Nanobody substitutions against a dinitrogenase iron-molybdenum cofactor biosynthesis domain-containing protein

The starting design was a 126-residue nanobody that set all three CDR loops against its target, a dinitrogenase iron-molybdenum cofactor biosynthesis domain-containing protein from Planctomycetota. All structures and effects described here came from comparing computed predictions, and none was measured.

Target sequence: MKVAIPHWQGRVSPVFDVAGNVMIVEINGGVEQSRQDVVFDVEEPQVRAARLAETGADVLVCGAISWPLEMAVSAAGIEVIPQTCGDVEGVLAAFIDGRLSQGAFLMPGCCGRRRRSRVRRRRGRP

Starting design: QVQLVESGGGLVQAGDSLRLSCAASGRTFGVFRVAWFRQAPGKEREFVAAIAWFSGGTYYADSVRGRFTISKDNAKNTVNLRMNSLKSEDTAIYYCAATEKSLPPWKTGPELFDYWGQGTQVTVSS

Predicted starting complex, target first:
Amino acid sequence: MKVAIPHWQGRVSPVFDVAGNVMIVEINGGVEQSRQDVVFDVEEPQVRAARLAETGADVLVCGAISWPLEMAVSAAGIEVIPQTCGDVEGVLAAFIDGRLSQGAFLMPGCCGRRRRSRVRRRRGRP
Amino acid sequence: QVQLVESGGGLVQAGDSLRLSCAASGRTFGVFRVAWFRQAPGKEREFVAAIAWFSGGTYYADSVRGRFTISKDNAKNTVNLRMNSLKSEDTAIYYCAATEKSLPPWKTGPELFDYWGQGTQVTVSS
Repeated sequence: MKVAIPHWQGRVSPVFDVAGNVMIVEINGGVEQSRQDVVFDVEEPQVRAARLAETGADVLVCGAISWPLEMAVSAAGIEVIPQTCGDVEGVLAAFIDGRLSQGAFLMPGCCGRRRRSRVRRRRGRP
Repeated sequence: QVQLVESGGGLVQAGDSLRLSCAASGRTFGVFRVAWFRQAPGKEREFVAAIAWFSGGTYYADSVRGRFTISKDNAKNTVNLRMNSLKSEDTAIYYCAATEKSLPPWKTGPELFDYWGQGTQVTVSS
């Protein structure tokens, strides 16, 4: 299977709609086989979704995504996991381990939305 | 390569609630979706609800929307169907099914599912 992760400077891109670089990771049996970067230079939702489908991606893990783009990606048979923040390698590891929905942190500037209130009191320091 | 075992069926009265469980085992990393189907006597198997394995996104048949809730317990690899406000027309054998195909959410035909449980009987008396 293939997972797509829009990224910038080693972190998940805050907004997929305008992300210029997408890492495509091939995974078999929970083990990374290969990865490649694909450049995205179009912003039209239907065209952007078609470009993503051409990579053979099965899953998109991203930050914020507009509703028109999310629907177009879903219509291409690509599952969308939105609202994801953090280091690309940490996010990829959590995806492979089935832990991406656990304690996924909303970092300032990741998805353009309010910090998740799930962590009502920090136990450690920032 | 994926084994599915349903549990939780039984005889209940109209208006009651019931919880079905589907335990998934084997090579579950290749699973993209788990769904519940049901088959009443003399009728074809019909879609009830689905959950996307990676994102947790849900999709429901119109006849059960608002009454049934599908959820996934990642720690136990179980998919649950909470059935509230049961009606006599909900009487059927309920099947858990899984697919290794990445598909748009509205693609719900039983032919798209690769693995099936043996079914559990739900009977709703009036």

Numbering is sequential along each chain. In CDR1, Phe29 lay against target Met1, Ile27, Gly30 and Ile96, and Phe32 against Met1, Asp58 and Val59. In CDR2, Phe54 rested on target Met1 and Phe95, while Ala52, Ser55 and the Phe54 backbone met target Glu79. In CDR3, Ser102 hydrogen-bonded to the target backbone at Asp58 and Gly77, and Pro104 and Trp106 touched target Ala75. Each variant was compared with the template, meaning the best binder design up to that point.

The first variant had isoleucine in place of both Phe29 and Leu103, and predicted affinity fell sharply. No reliable binding position emerged, and the starting design remained the template. Leu103 had only grazed target Gly77, so losing the well-packed ring at 29 seemed the likelier cause.

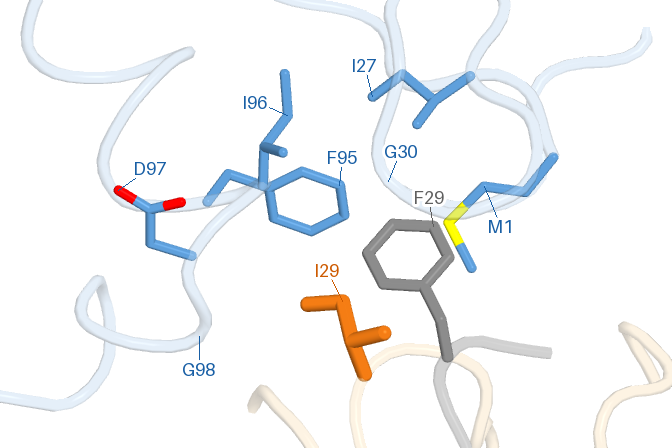
Isoleucine in place of Phe29 near target Met1, Ile27 and Ile96, with the old side chain gray, the new one orange and target residues blue. Throughout, dashed lines are the polar contacts of just the one model drawn; only those that persist from model to model count as bonds in the text.

With histidine in place of Phe32, tyrosine in place of Ser55 and glycine in place of Leu103, predicted binding was much weaker. The nanobody could not be placed with confidence. Tyrosine may have been too bulky to reproduce serine's hydrogen bonding to target Glu79, though either other substitution could have contributed.

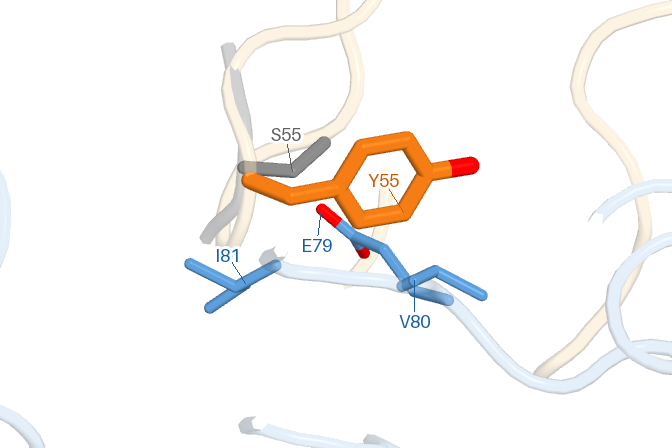
Tyrosine in place of Ser55, overlaid on the template's pose beside target Glu79, Val80 and Ile81.

Glycine in place of Ala52, threonine in place of Ser55 and alanine in place of Ser102 were expected to reduce affinity greatly. The modelled complex was uncertain. Although small, these substitutions altered two residues facing target Glu79 and removed the hydroxyl beside target Asp58 and Gly77, possibly disturbing both polar sites at once.

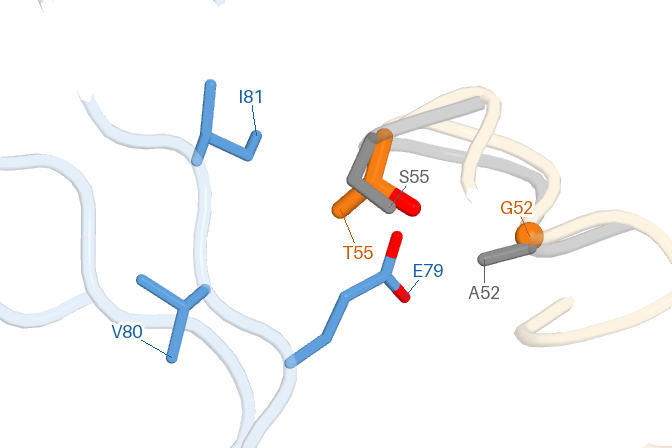
Threonine in place of Ser55 and glycine in place of Ala52, overlaid on the template's pose near target Glu79, Val80 and Ile81.

Tryptophan in place of Phe29, methionine in place of Phe32 and valine in place of Thr108 raised predicted affinity, and this variant became the template. Trp29 kept phenylalanine's contacts and also reached target Phe95, whereas Met32 retained only target Asp58. Position 108 had no lasting contact before or after. Binder Ser102 traded its bonds to the target backbone for one to the Asp58 side chain. The larger ring may have covered the hydrophobic patch better, but its effect was not isolated.

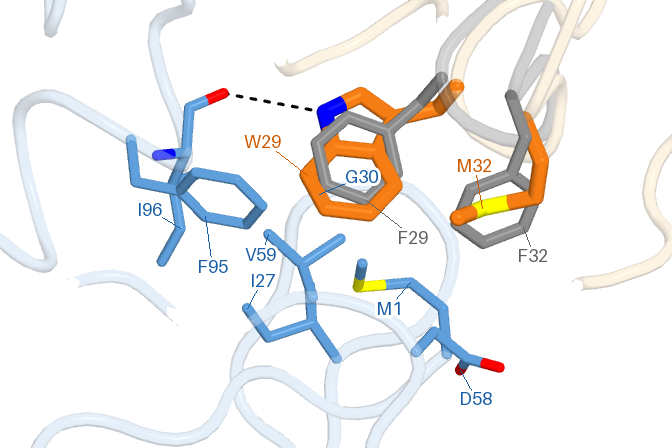
Tryptophan in place of Phe29 and methionine in place of Phe32, with target Met1, Ile27, Asp58, Val59 and Phe95.

Next came aspartate in place of Glu100 and tyrosine in place of Leu103. Predicted binding was stronger, and both were carried forward. Position 100 stayed off the target, and Tyr103 merely brushed target Gly77, as leucine had. Binder Met32, Ser55 and Ser102 gained packing against target Val59, Glu79 and Asp58 respectively, while Trp29 and Phe54 lost some of theirs. The contacts did not clearly explain the gain.

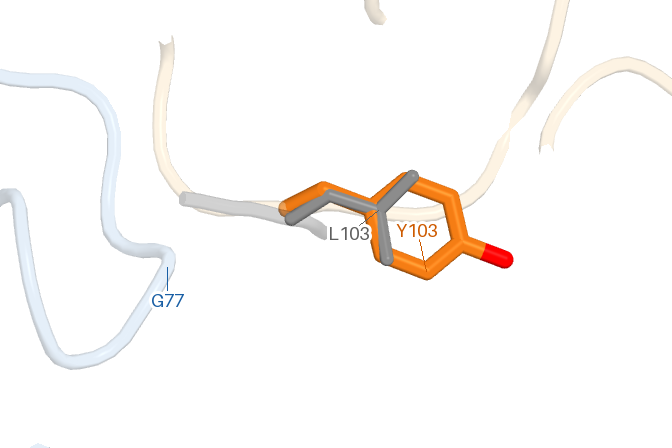
Tyrosine in place of Leu103, beside target Gly77.

With lysine in place of Arg27 and aspartate in place of Ala52, predicted affinity fell, and the template was kept. Neither side chain at binder position 27 held a contact. Asp52, however, brought a negative charge close to target Glu79, where neutral alanine had sat, and the nanobody shifted. Repulsion between the carboxylates was the probable cause.

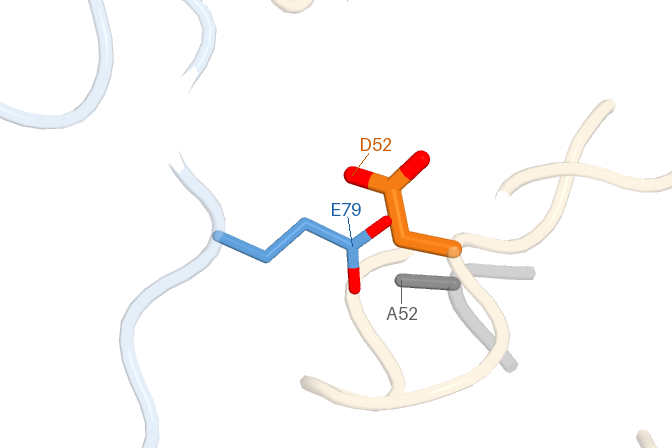
Aspartate in place of Ala52, beside target Glu79.

Lysine in place of Arg27 was then paired with arginine in place of Ser102, and predicted binding was weaker. Arg102 formed a salt bridge with target Asp58 and bonded to the backbone of target Ala57. But serine's bond to the target Gly77 backbone, present again in the template, disappeared, as did Pro104's packing there and Trp29's bond to the target Ile96 backbone. The new charge pair apparently did not make up for the close fit of serine.

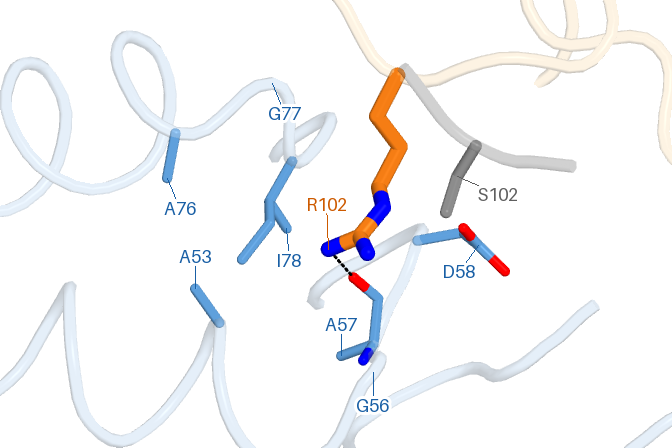
Arginine in place of Ser102, near target Ala57, Asp58 and Gly77.

Proline in place of Phe54, together with isoleucine in place of Pro104, lowered predicted affinity steeply. No dependable complex was obtained. Proline probably could not cover target Met1 and Phe95 as the aromatic ring had, and adding a proline to one loop while removing one from another may have reshaped both.

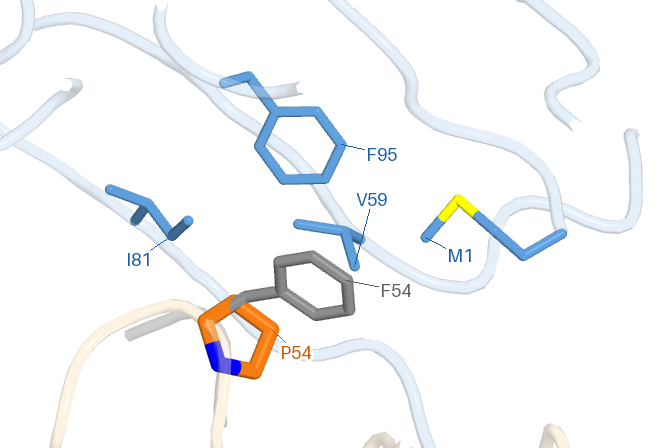
Proline in place of Phe54, overlaid on the template's pose near target Met1, Val59, Ile81 and Phe95.

A variant with aspartate in place of Trp29 and leucine in place of Tyr103 was predicted to bind far more weakly. Its placement was unresolved. A short, charged side chain would be poorly suited to the nonpolar surface of target Met1 and Ile27, although restoring leucine at 103 may also have cost something.

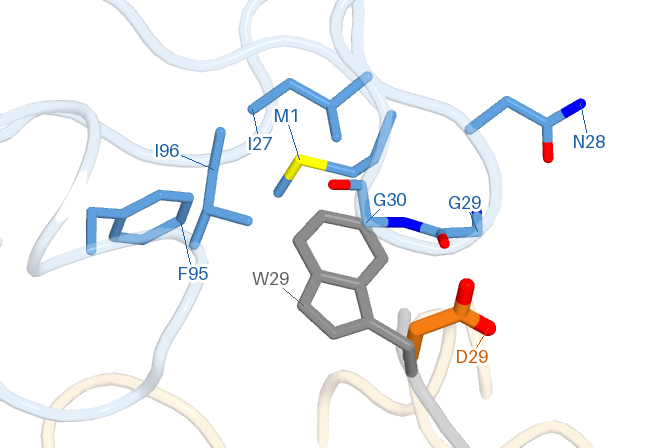
Aspartate in place of Trp29, overlaid on the template's pose among target Met1, Ile27, Phe95 and Ile96.

Asparagine in place of Trp29 and isoleucine in place of Phe54 were expected to reduce affinity severely. The nanobody found no convincing position. Both aromatic rings around target Met1 were gone, and a small polar amide and a branched aliphatic chain presumably could not supply the same broad surface.

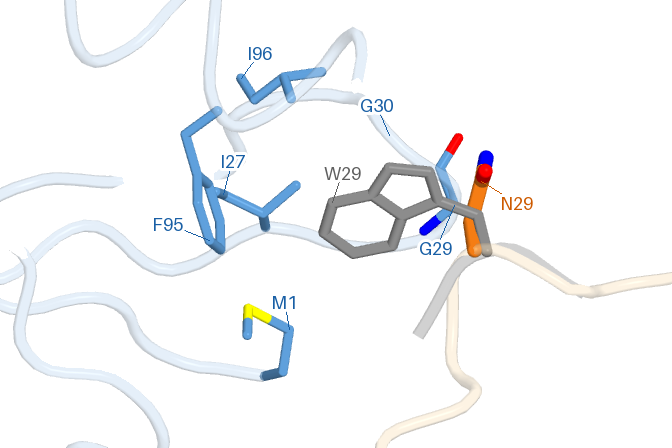
Asparagine in place of Trp29, overlaid on the template's pose near target Met1, Ile27 and Phe95.

With methionine in place of Pro104 and serine in place of Pro105, predicted binding was much weaker. Met104 still lay against target Ala75 but lost Gly77, and Ser105 scarcely reached target Ser74, on which proline had rested. The two rigid prolines may have held CDR3 in a shape that matched this helical part of the target.

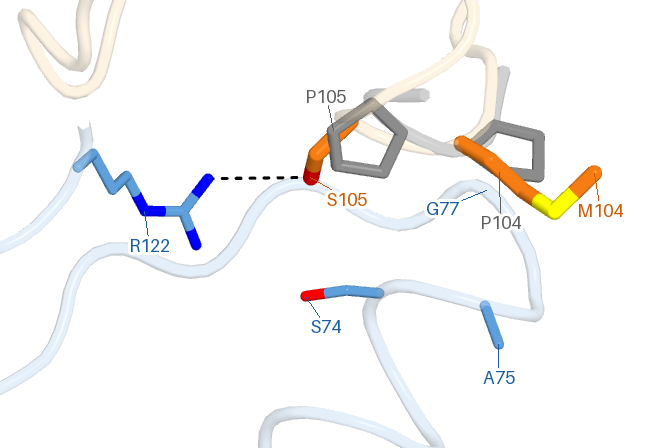
Methionine in place of Pro104 and serine in place of Pro105, with target Ser74, Ala75 and Gly77.

Lysine in place of Gly57 and asparagine in place of Leu112 were expected to enhance affinity, and this variant became the template. Where glycine had made no stable contact, Lys57 formed a salt bridge with target Glu70 and a hydrogen bond to the backbone of target Val80. Position 112 stayed out of the interface, so the long, positively charged lysine was the likelier source of the gain, though it was never tried alone.

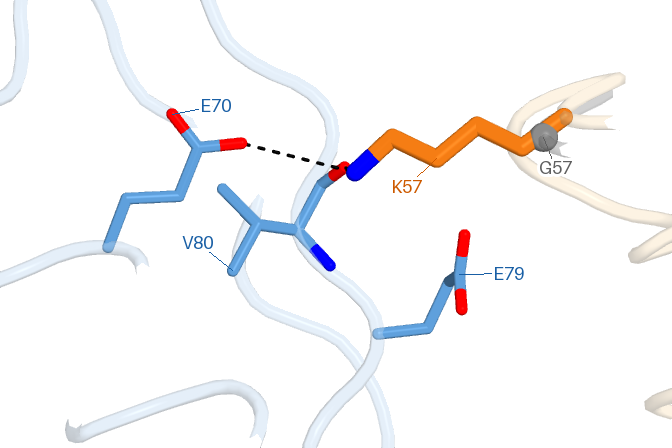
Lysine in place of Gly57, with target Glu70, Glu79 and Val80.

Leucine in place of Phe54 and phenylalanine in place of Tyr103 brought a large fall in predicted affinity. The binding geometry was too uncertain to read. Since Tyr103 had hardly touched the target, the result suggested that target Met1 and Phe95 needed a flat ring at binder position 54, beyond hydrophobicity alone. A role for the tyrosine hydroxyl was not excluded.

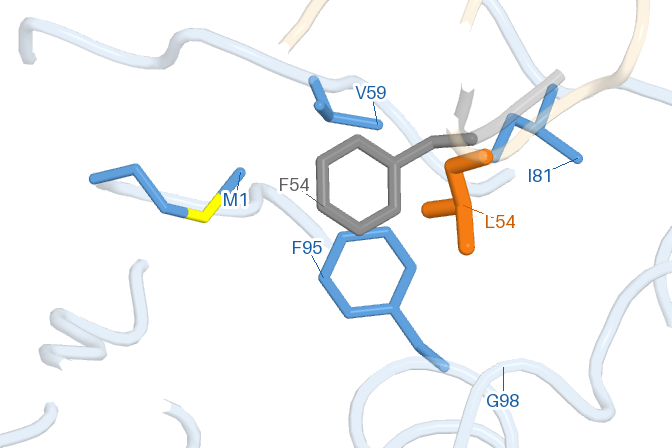
Leucine in place of Phe54, overlaid on the template's pose near target Met1, Val59 and Phe95.

For leucine in place of Trp29 with tyrosine in place of Ser102, predicted binding was far weaker. No trustworthy arrangement was found. Leucine offered less surface than tryptophan and no side-chain donor for the target Ile96 backbone, while tyrosine may have crowded the space by target Asp58 and Gly77.

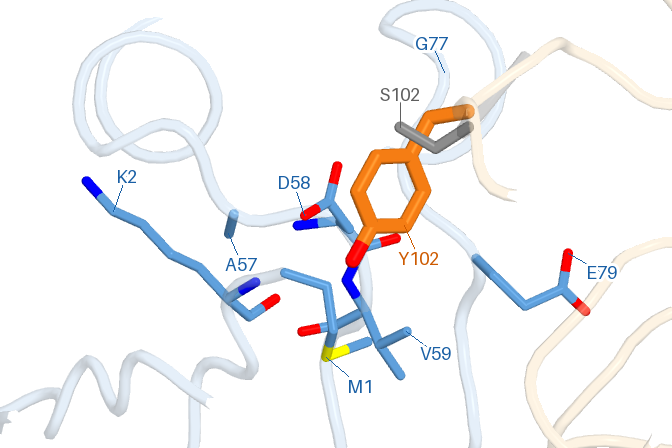
Tyrosine in place of Ser102, overlaid on the template's pose near target Asp58, Val59 and Gly77.

Another variant combined arginine in place of Tyr59, glutamate in place of Ser102 and methionine in place of Pro104, and predicted affinity fell greatly. Its contacts could not be assigned reliably. Glu102 would probably have been repelled by target Asp58, and Met104 again removed the proline that met target Gly77. Binder Tyr59 had only skimmed target Glu79, and arginine's effect there remained unknown.

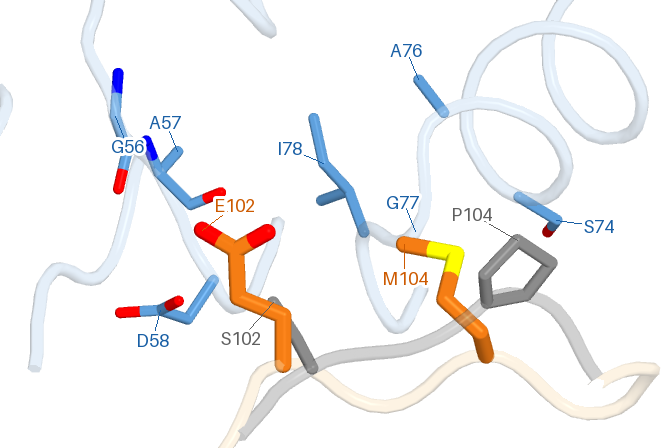
Glutamate in place of Ser102 and methionine in place of Pro104, overlaid on the template's pose near target Asp58, Ser74 and Gly77.

With phenylalanine in place of Trp29 and alanine in place of Ser102, predicted binding was much weaker, and the template stood. Phe29 covered much of the same patch but lost target Phe95 and the hydrogen bond to the Ile96 backbone. Ala102 still touched target Asp58 but bonded to neither it nor Gly77. With most packing preserved, the missing hydrogen bonds were a plausible explanation.

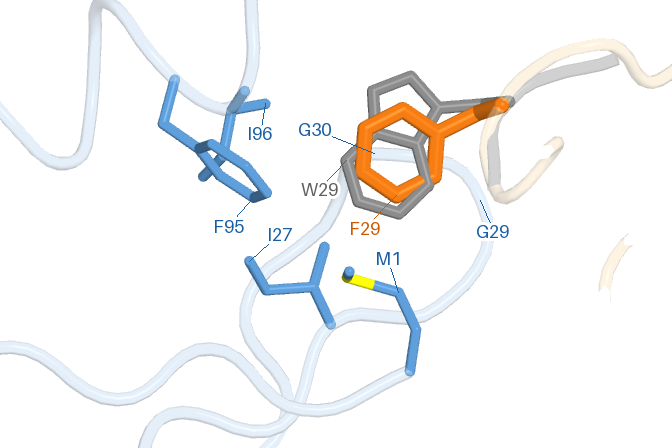
Phenylalanine in place of Trp29, with target Met1, Ile27, Phe95 and Ile96.

The best design overall carried Trp29, Met32, Lys57, Asp100, Tyr103, Val108 and Asn112. Its predicted binding was far stronger than that of the starting design, and its interface was modelled with confidence.

Final design: QVQLVESGGGLVQAGDSLRLSCAASGRTWGVMRVAWFRQAPGKEREFVAAIAWFSGKTYYADSVRGRFTISKDNAKNTVNLRMNSLKSEDTAIYYCAATDKSYPPWKVGPENFDYWGQGTQVTVSS

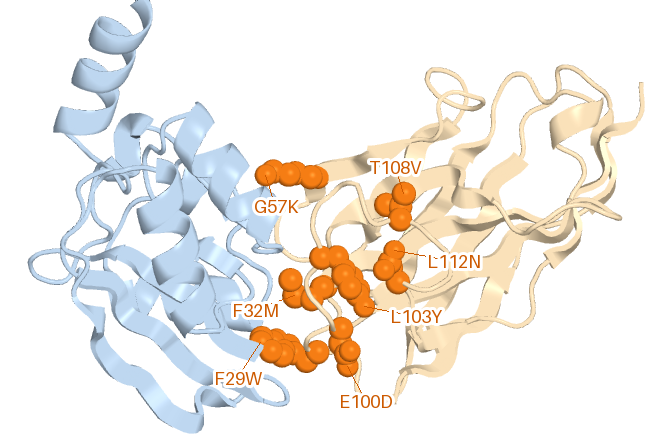
The whole final complex, with the target pale blue, the binder pale orange and side chains that differ from the start as orange spheres.

Taken together, the predictions favored large aromatic side chains around target Met1 and Phe95: tryptophan at binder position 29, which also bonded to the Ile96 backbone, and phenylalanine at 54. Methionine was accommodated at 32. Close to the target's acids they favored small, neutral residues, with Ala52 and Ser55 at Glu79 and Ser102 at Asp58 and Gly77. They also favored Pro104 and Pro105 against target Ser74, Ala75 and Gly77, and a lysine at 57 to reach target Glu70.

Because substitutions always came in groups, these preferences were inferences. Within that limit, the predictions argued against smaller or nonaromatic side chains at binder positions 29 and 54, acids at 52 or 102, replacing the CDR3 prolines, and either adding bulk or removing the hydroxyl at 102, even in exchange for a salt bridge.